# Designing a minibinder for translation initiation factor IF-1

The target was translation initiation factor IF-1 from Myxococcota.

Target sequence: MARRSPRGRKKKFERNFEQEDKRDDHIKLNGVVSQVYAGGQFEVTTESGAAVRAQLCGRMRKFRIRVILGDRVTVALSPYDLTHGMIVFRDK

Starting binder: SELERESASYVLIARQAVGNAKSPREVRRAERLGTRAVRALAERNRKQPRLIRRLKRENMALLDRLIAEREAEVEAANQ

In silico complex, binder last:
């Protein structure tokens, strides 16, 4: 098996350019990390006051980006599940 | 209740997402994503049909108001 396409359609191409930060199907909000939980889980309080449970997106975990209490972050939320999101960017 | 809490979170998220739109294209995107979120909330909670119908109606009315106000603001800023 030389190369496995995850869905058997087209190979998988350069998903690098189609990664999460460019996706038009998520709601991106700015917020501040208000809780840090075990297992790489966080609570982010958005600027409007919503509390969202989130984890680092795959790219941030791959590059070992560290996020701590009080960091300003951008979370990406799917409209299909507003209770969970991904942190996709950290402000310094 | 959990459904009421999720609906309250939707309101806060919609206010921020709509308020972040700075162009007509971004306003249309915010409307599209907000509509998807209302429908998804209703689908996840279909075991409470009267509550779901009320919350869906209320959240769609809120979204429509937020969108109309933002469209006017963006149009004025582009004058």
């Amino acid at each position: 098996m030389a190369r496995r396409s995850p869905r058997g359609r087209k190979k998988k191409f350069e998903r690098n350019f189609e990664q999460e930060d460019k996706r038009d199907d998520h709601i991106k909000l700015n917020g501040v990390v208000s809780q840090v939980y075990a297992g790489g889980q966080f609570e982010v309080t958005t600027e409007s006051g919503a509390a969202v449970r989130a984890q680092l997106c795959g790219r941030m975990r791959k590059f070992r980006i560290r996020v701590i209490l009080g960091d300003r972050v951008t979370v990406a939320l799917s409209p299909y599940d507003l209770t969970h999101g991904m942190i996709v960017f950290r402000d310094k | 209740s959990e459904l009421e809490r999720e609906s309250a979170s939707y309101v806060l998220i919609a206010r921020q997402a709509v308020g972040n739109a700075k162009s007509p294209r971004e306003v249309r995107r915010a409307e599209r994503l907000g509509t998807r979120a209302v429908r998804a909330l209703a689908e996840r909670n279909r075991k409470q049909p009267r509550l779901i119908r009320r919350l869906k109606r209320e959240n769609m009315a809120l979204l429509d108001r937020l969108i109309a106000e933002r469209e006017a603001e963006v149009e004025a800023a582009n004058q």

Every structure and binding outcome described here was computed rather than measured.

## The first two binder helices

The L12G/R29F variant's affinity for the target was estimated to be lower than that of the starting design, which served as the baseline. Binder helix 1 lost a leucine to flexible glycine, and helix 2 exchanged a positive charge for an aromatic ring. Neither design had a reliable placement on the target, so contacts could not explain the result.

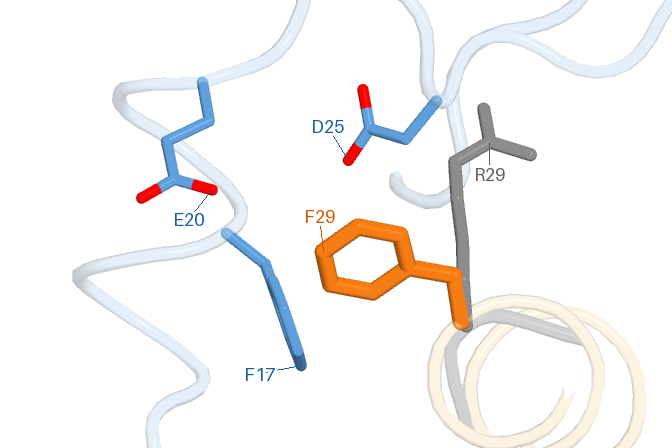
R29F near target F17, E20 and D25, with the old binder laid onto the new pose; in close-ups, old side chains are gray, new ones orange and target residues blue. Dashes in these pictures mark polar contacts in a single prediction; the text counts only contacts that most of the models share.

Relative to the baseline, E6P/A40D was predicted to disfavor complex formation. Proline in helix 1 and aspartate in helix 2 both replaced better helix formers. That may have mattered, but the binder's position remained uncertain.

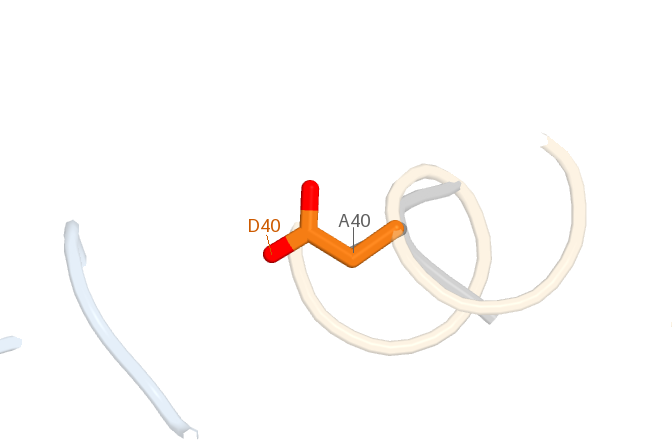
A40D, with no target residue close enough to be drawn.

With I13D/R44H introduced, the predicted affinity fell. A hydrophobic side chain in helix 1 became acidic, and an arginine in helix 2 became a shorter, mostly neutral histidine. Again there was no dependable interface to inspect.

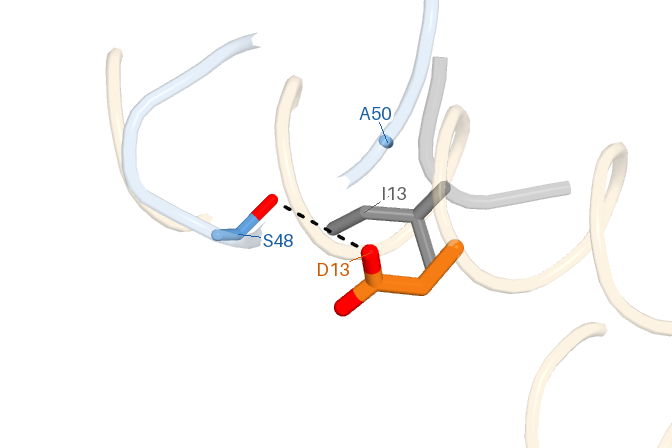
I13D beside target S48 and A50.

With L12Q/R32E, modelled binding came out weaker than for the baseline. The changes made helix 1 more polar and reversed a charge on helix 2, without settling the binder on the target.

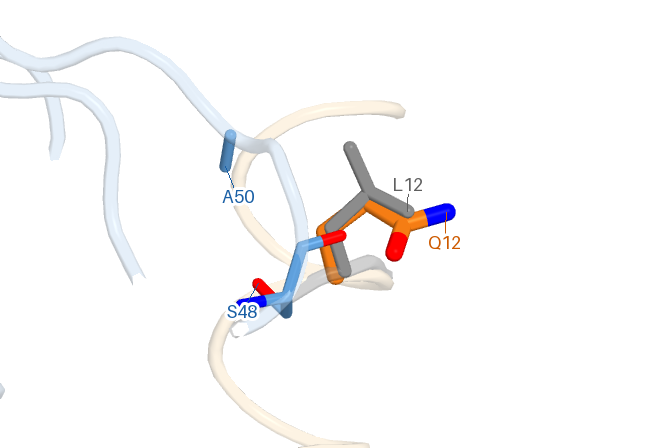
L12Q beside target S48 and A50.

The affinity of E6D/R29E was estimated to be below the baseline's. An acidic side chain in helix 1 was shortened, and position 29 in helix 2 turned negative. The docking stayed too uncertain to assign a cause.

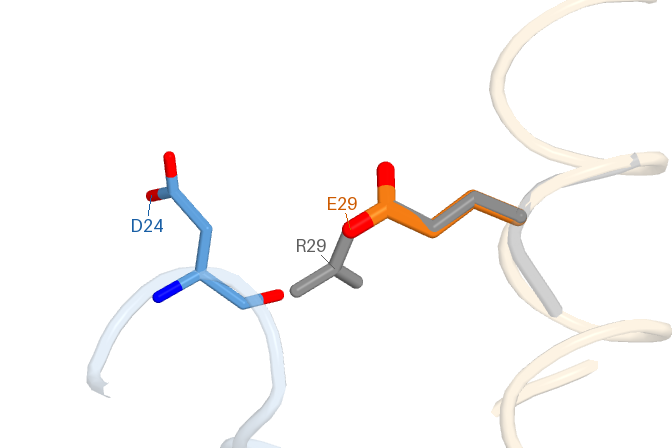
R29E beside target D24.

A17G/A37S also seemed, in the predictions, to disfavor complex formation. Helices 1 and 2 each lost an alanine to a residue less inclined to form a helix, and no clear binding mode emerged. The starting design remained the baseline.

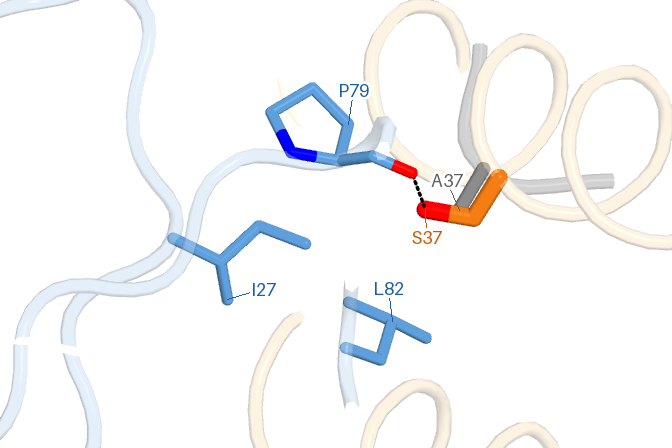
A37S with target I27, P79 and L82.

## Across the three helices

With G34L/A72K introduced, the predicted affinity rose sharply. The binder now took up a defined position, with L34 in helix 2 resting against I27 on a target strand. K72 in helix 3 made no lasting contact with the target. Leucine offers a hydrophobic surface that glycine lacks and also favors a helix, so G34L was the likelier contributor, although it was not tested alone. Both changes were carried into the new baseline.

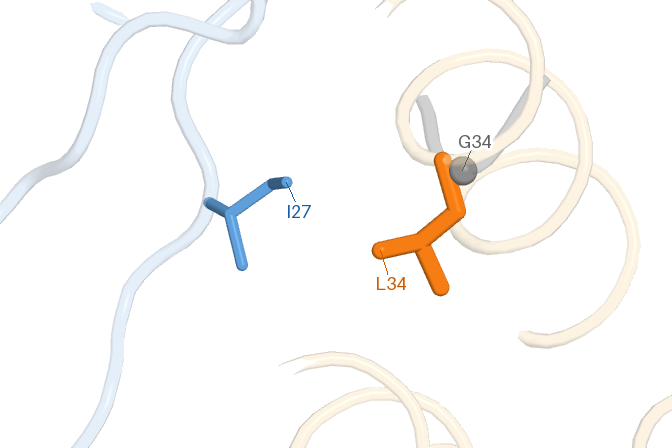
G34L beside target I27.

With A14I/A68D, modelled binding came out much stronger than for the baseline. Neither position 14 in helix 1 nor position 68 in helix 3 touched the target consistently, before or after. The differences appeared elsewhere: binder Y10 gained a hydrogen bond to the backbone of target L82 and a contact with T83, while binder E6 came near the like-charged target D81.

The changes may have acted indirectly, by adjusting how helix 1 sat against this target loop, though their separate roles were unresolved. Both were kept, so the baseline now carried A14I/G34L/A68D/A72K.

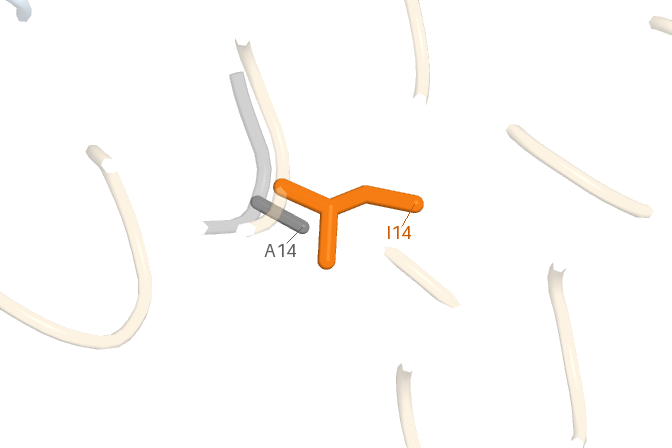
A14I, with no target residue close enough to be drawn.

## The target's P79–T83 loop and neighboring strands

The E6S/Y10W variant's affinity was estimated to be far lower than the baseline's. In helix 1, S6 removed the acidic group near target D81 and only grazed T83. W10 lay against target D81 and L82, but lacked the tyrosine's hydrogen bond to the L82 backbone and its contact with T83. Relieving a charge repulsion should help, so the loss more probably came from position 10, where a larger ring did not reproduce the interactions of tyrosine.

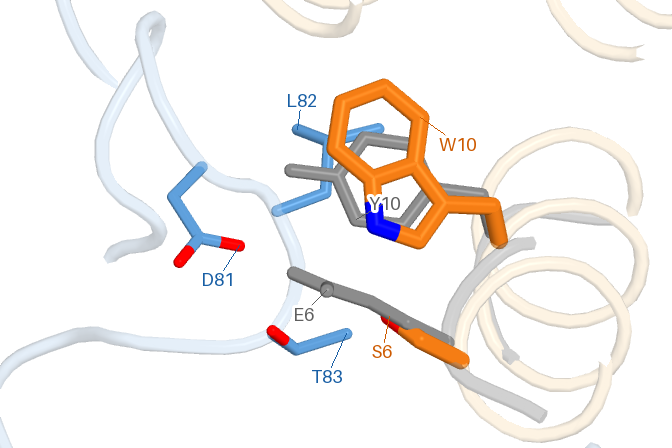
Y10W and E6S with target D81, L82 and T83.

Relative to the baseline, L34P/K56E was predicted to disfavor complex formation strongly. P34 lost the leucine's contact with target I27, while position 56 in helix 3 had no regular target contact in either form. Binder I14 now reached target L82, but the hydrogen bonds from binder Y10 and R29 to the backbones of target L82 and H26 disappeared. Proline lacks the amide hydrogen a helix needs, so a distortion of helix 2 could explain such widespread effects.

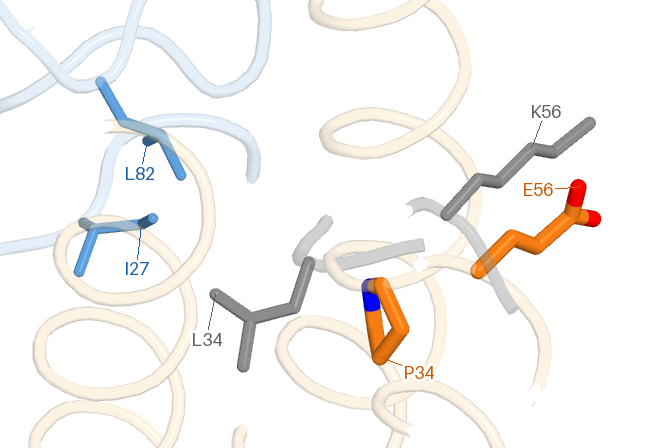
L34P and K56E, with target I27 and L82 drawn.

With Y10R/R36F introduced, the predicted affinity fell steeply. F36 in helix 2 leaned on target P79 and Y80, as the arginine had. R10, however, only brushed target L82 and T83 and made no hydrogen bond to the L82 backbone. This again pointed to position 10, where a flexible, charged chain seemed a poor substitute for a rigid ring tipped with a hydroxyl.

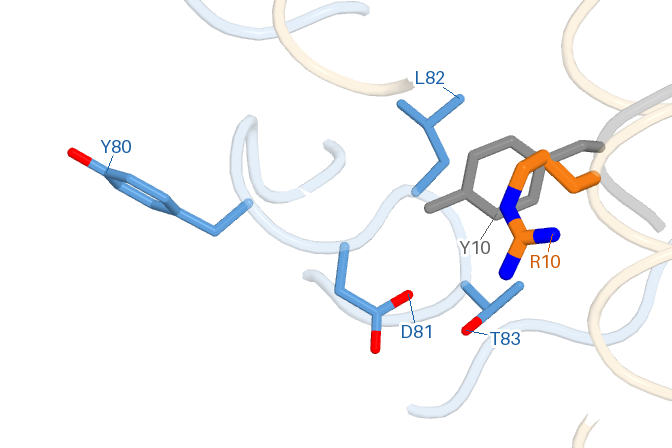
Y10R with target Y80, D81, L82 and T83.

With Y10M/L12T, modelled binding came out much weaker than for the baseline. M10 still touched target L82, but lost the hydrogen bond and the contact with T83. Binder L12 had covered target S48, G49 and A50, with a backbone hydrogen bond to S48; the shorter T12 kept only a contact with S48.

Further along helix 1, I13 lost target L77 and Q16 lost its hydrogen bond to the target E47 backbone. A new contact between binder R29 and target D24 did not make up for this. Either change could have loosened the helix.

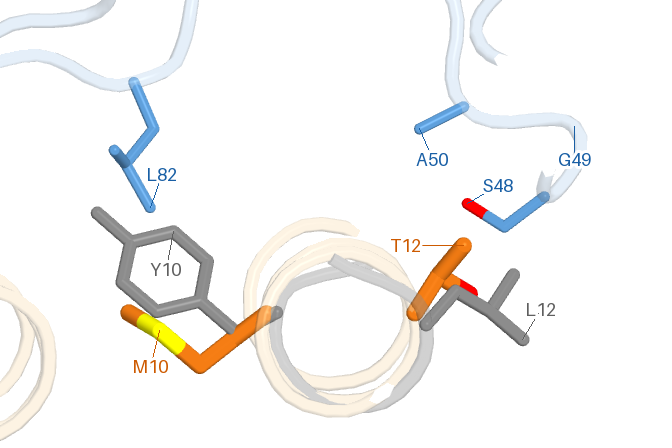
L12T and Y10M with target S48, G49, A50 and L82.

The affinity of E6Q/R44K was estimated to be lower than the baseline's. Q6 removed the like-charge pairing with target D81, touching it and T83 only lightly. In helix 2, R44 had lain against target D81, formed a salt bridge with it and hydrogen bonded to the Y80 backbone. K44 kept only the salt bridge, and the variant lost ground even though binder R36 gained one with target D25. Arginine's broad guanidinium group can serve several partners at once, which suggested that position 44 needed more than a positive charge.

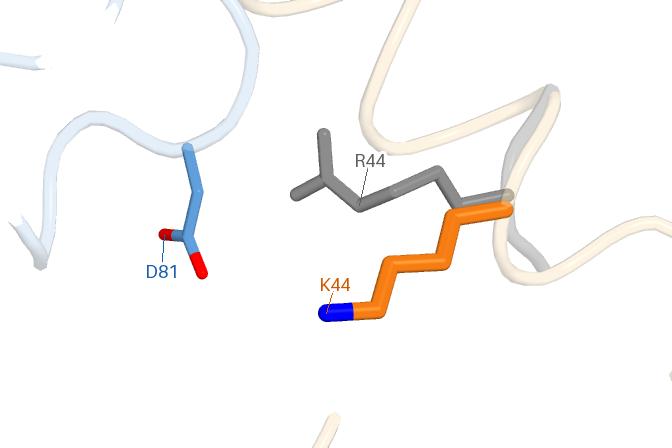
R44K beside target D81.

## The target's D24–N30 and T46–V52 segments

Relative to the baseline, I13L/L33N appeared in the predictions to disfavor complex formation. Binder I13 in helix 1 had nestled among target L29, A50, L77 and L82. L13 kept A50 and L82, but traded L29 and L77 for T46 and V52. In helix 2, N33 still met target D25 and I27, though with a polar amide in place of a hydrophobic group.

Binder L12 also lost target G49, and binder R29 gained contact with target D24 while losing its hydrogen bond to the H26 backbone. The altered branching at position 13, the polarity at 33, or both may have spoiled the fit.

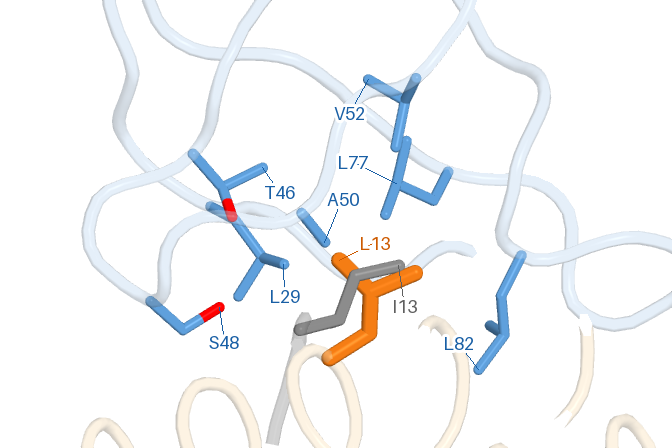
I13L among target L29, T46, S48, A50, V52, L77 and L82.

With R29K/L34W introduced in helix 2, the predicted affinity dropped sharply. K29 preserved the salt bridge and backbone hydrogen bond with target D24, but lost the arginine's hydrogen bond to the H26 backbone. W34, despite its size, made no sustained contact with target I27 or any other target residue. Lysine's fewer hydrogen-bond donors and a ring too bulky for the leucine's place were both plausible causes.

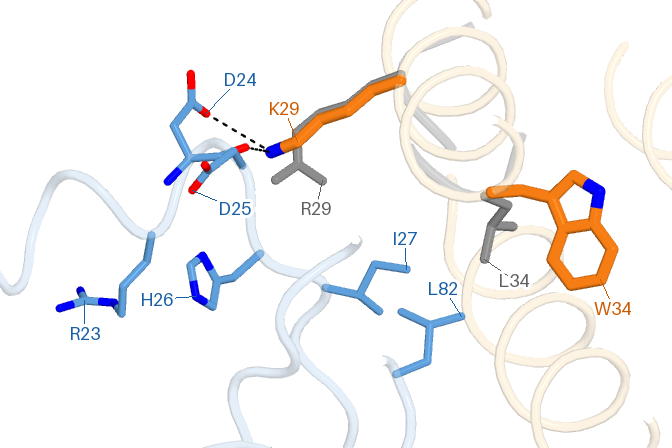
R29K and L34W with target R23, D24, D25, H26, I27 and L82.

With Q16E/A37M, modelled binding came out far weaker than for the baseline. Binder Q16 in helix 1 had hydrogen bonded to target T46 and S48 and to the backbones of N30, E47 and S48. E16 lost the N30 and E47 backbone bonds and put a negative charge beside E47. Unlike glutamine, a charged glutamate side chain cannot donate hydrogen bonds, which probably explained their loss.

In helix 2, A37 had sat against target P79 and L82, with a backbone-to-backbone hydrogen bond to P79. M37 kept both neighbors and added I27, but lost that bond, and binder Y10 lost its L82 hydrogen bond and T83 contact. The longer side chain may have pushed the loop away.

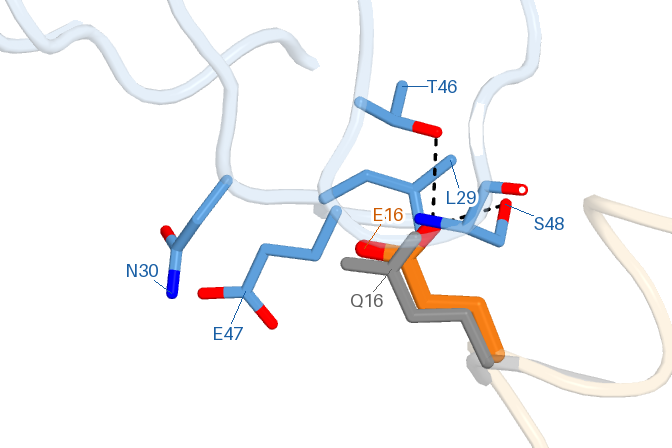
Q16E with target L29, N30, T46, E47 and S48.

The Y10Q/A37E variant's affinity was estimated to be far below the baseline's. The binder no longer had a reliable placement, so no new contacts could be read. Both original residues had held the target loop around L82. Removing the aromatic ring while putting a charge beside hydrophobic P79 and L82 plausibly undermined that hold.

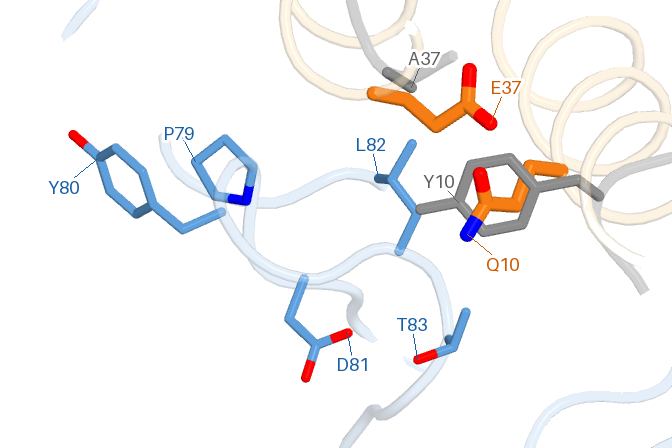
Y10Q and A37E with target P79, Y80, D81, L82 and T83.

## The whole interface

The best design overall was A14I/G34L/A68D/A72K, with a confidently modelled interface and much stronger predicted binding than the starting design.

Final binder: SELERESASYVLIIRQAVGNAKSPREVRRAERLLTRAVRALAERNRKQPRLIRRLKRENMALLDRLIDEREKEVEAANQ

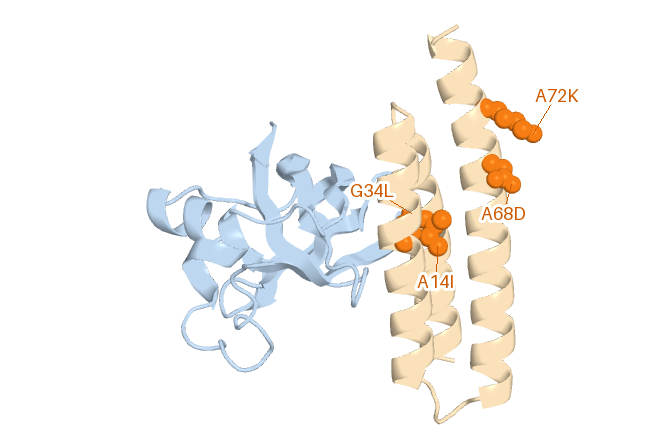
The final complex, with the target pale blue, the binder pale orange and side chains that differ from the start as orange spheres.

The predictions favored a binder that met the target through helices 1 and 2, although paired changes left each residue's share an inference. On helix 1, they favored tyrosine at 10 for target L82 and T83, leucine at 12 over S48–A50, and isoleucine at 13 among L29, A50, L77 and L82. Position 16 suited a neutral amide able to hydrogen bond around target N30 and T46–S48.

On helix 2, they favored leucines at 33 and 34 against target I27, and arginines at 29 and 44 that paired with target D24 and D81 while also bonding to nearby backbone. Binder R36 and the small alanines at 37 and 40 fitted against the target's P79–L82 loop. I14 and D68 belonged to a favored pair despite making no steady target contact.

The predictions argued against replacing Y10, placing an acid at 16, enlarging A37, using proline or tryptophan at 34, and substituting lysine for R29 or R44. Neither variant that removed the charge of binder E6 near target D81 made up for the contacts it lost elsewhere.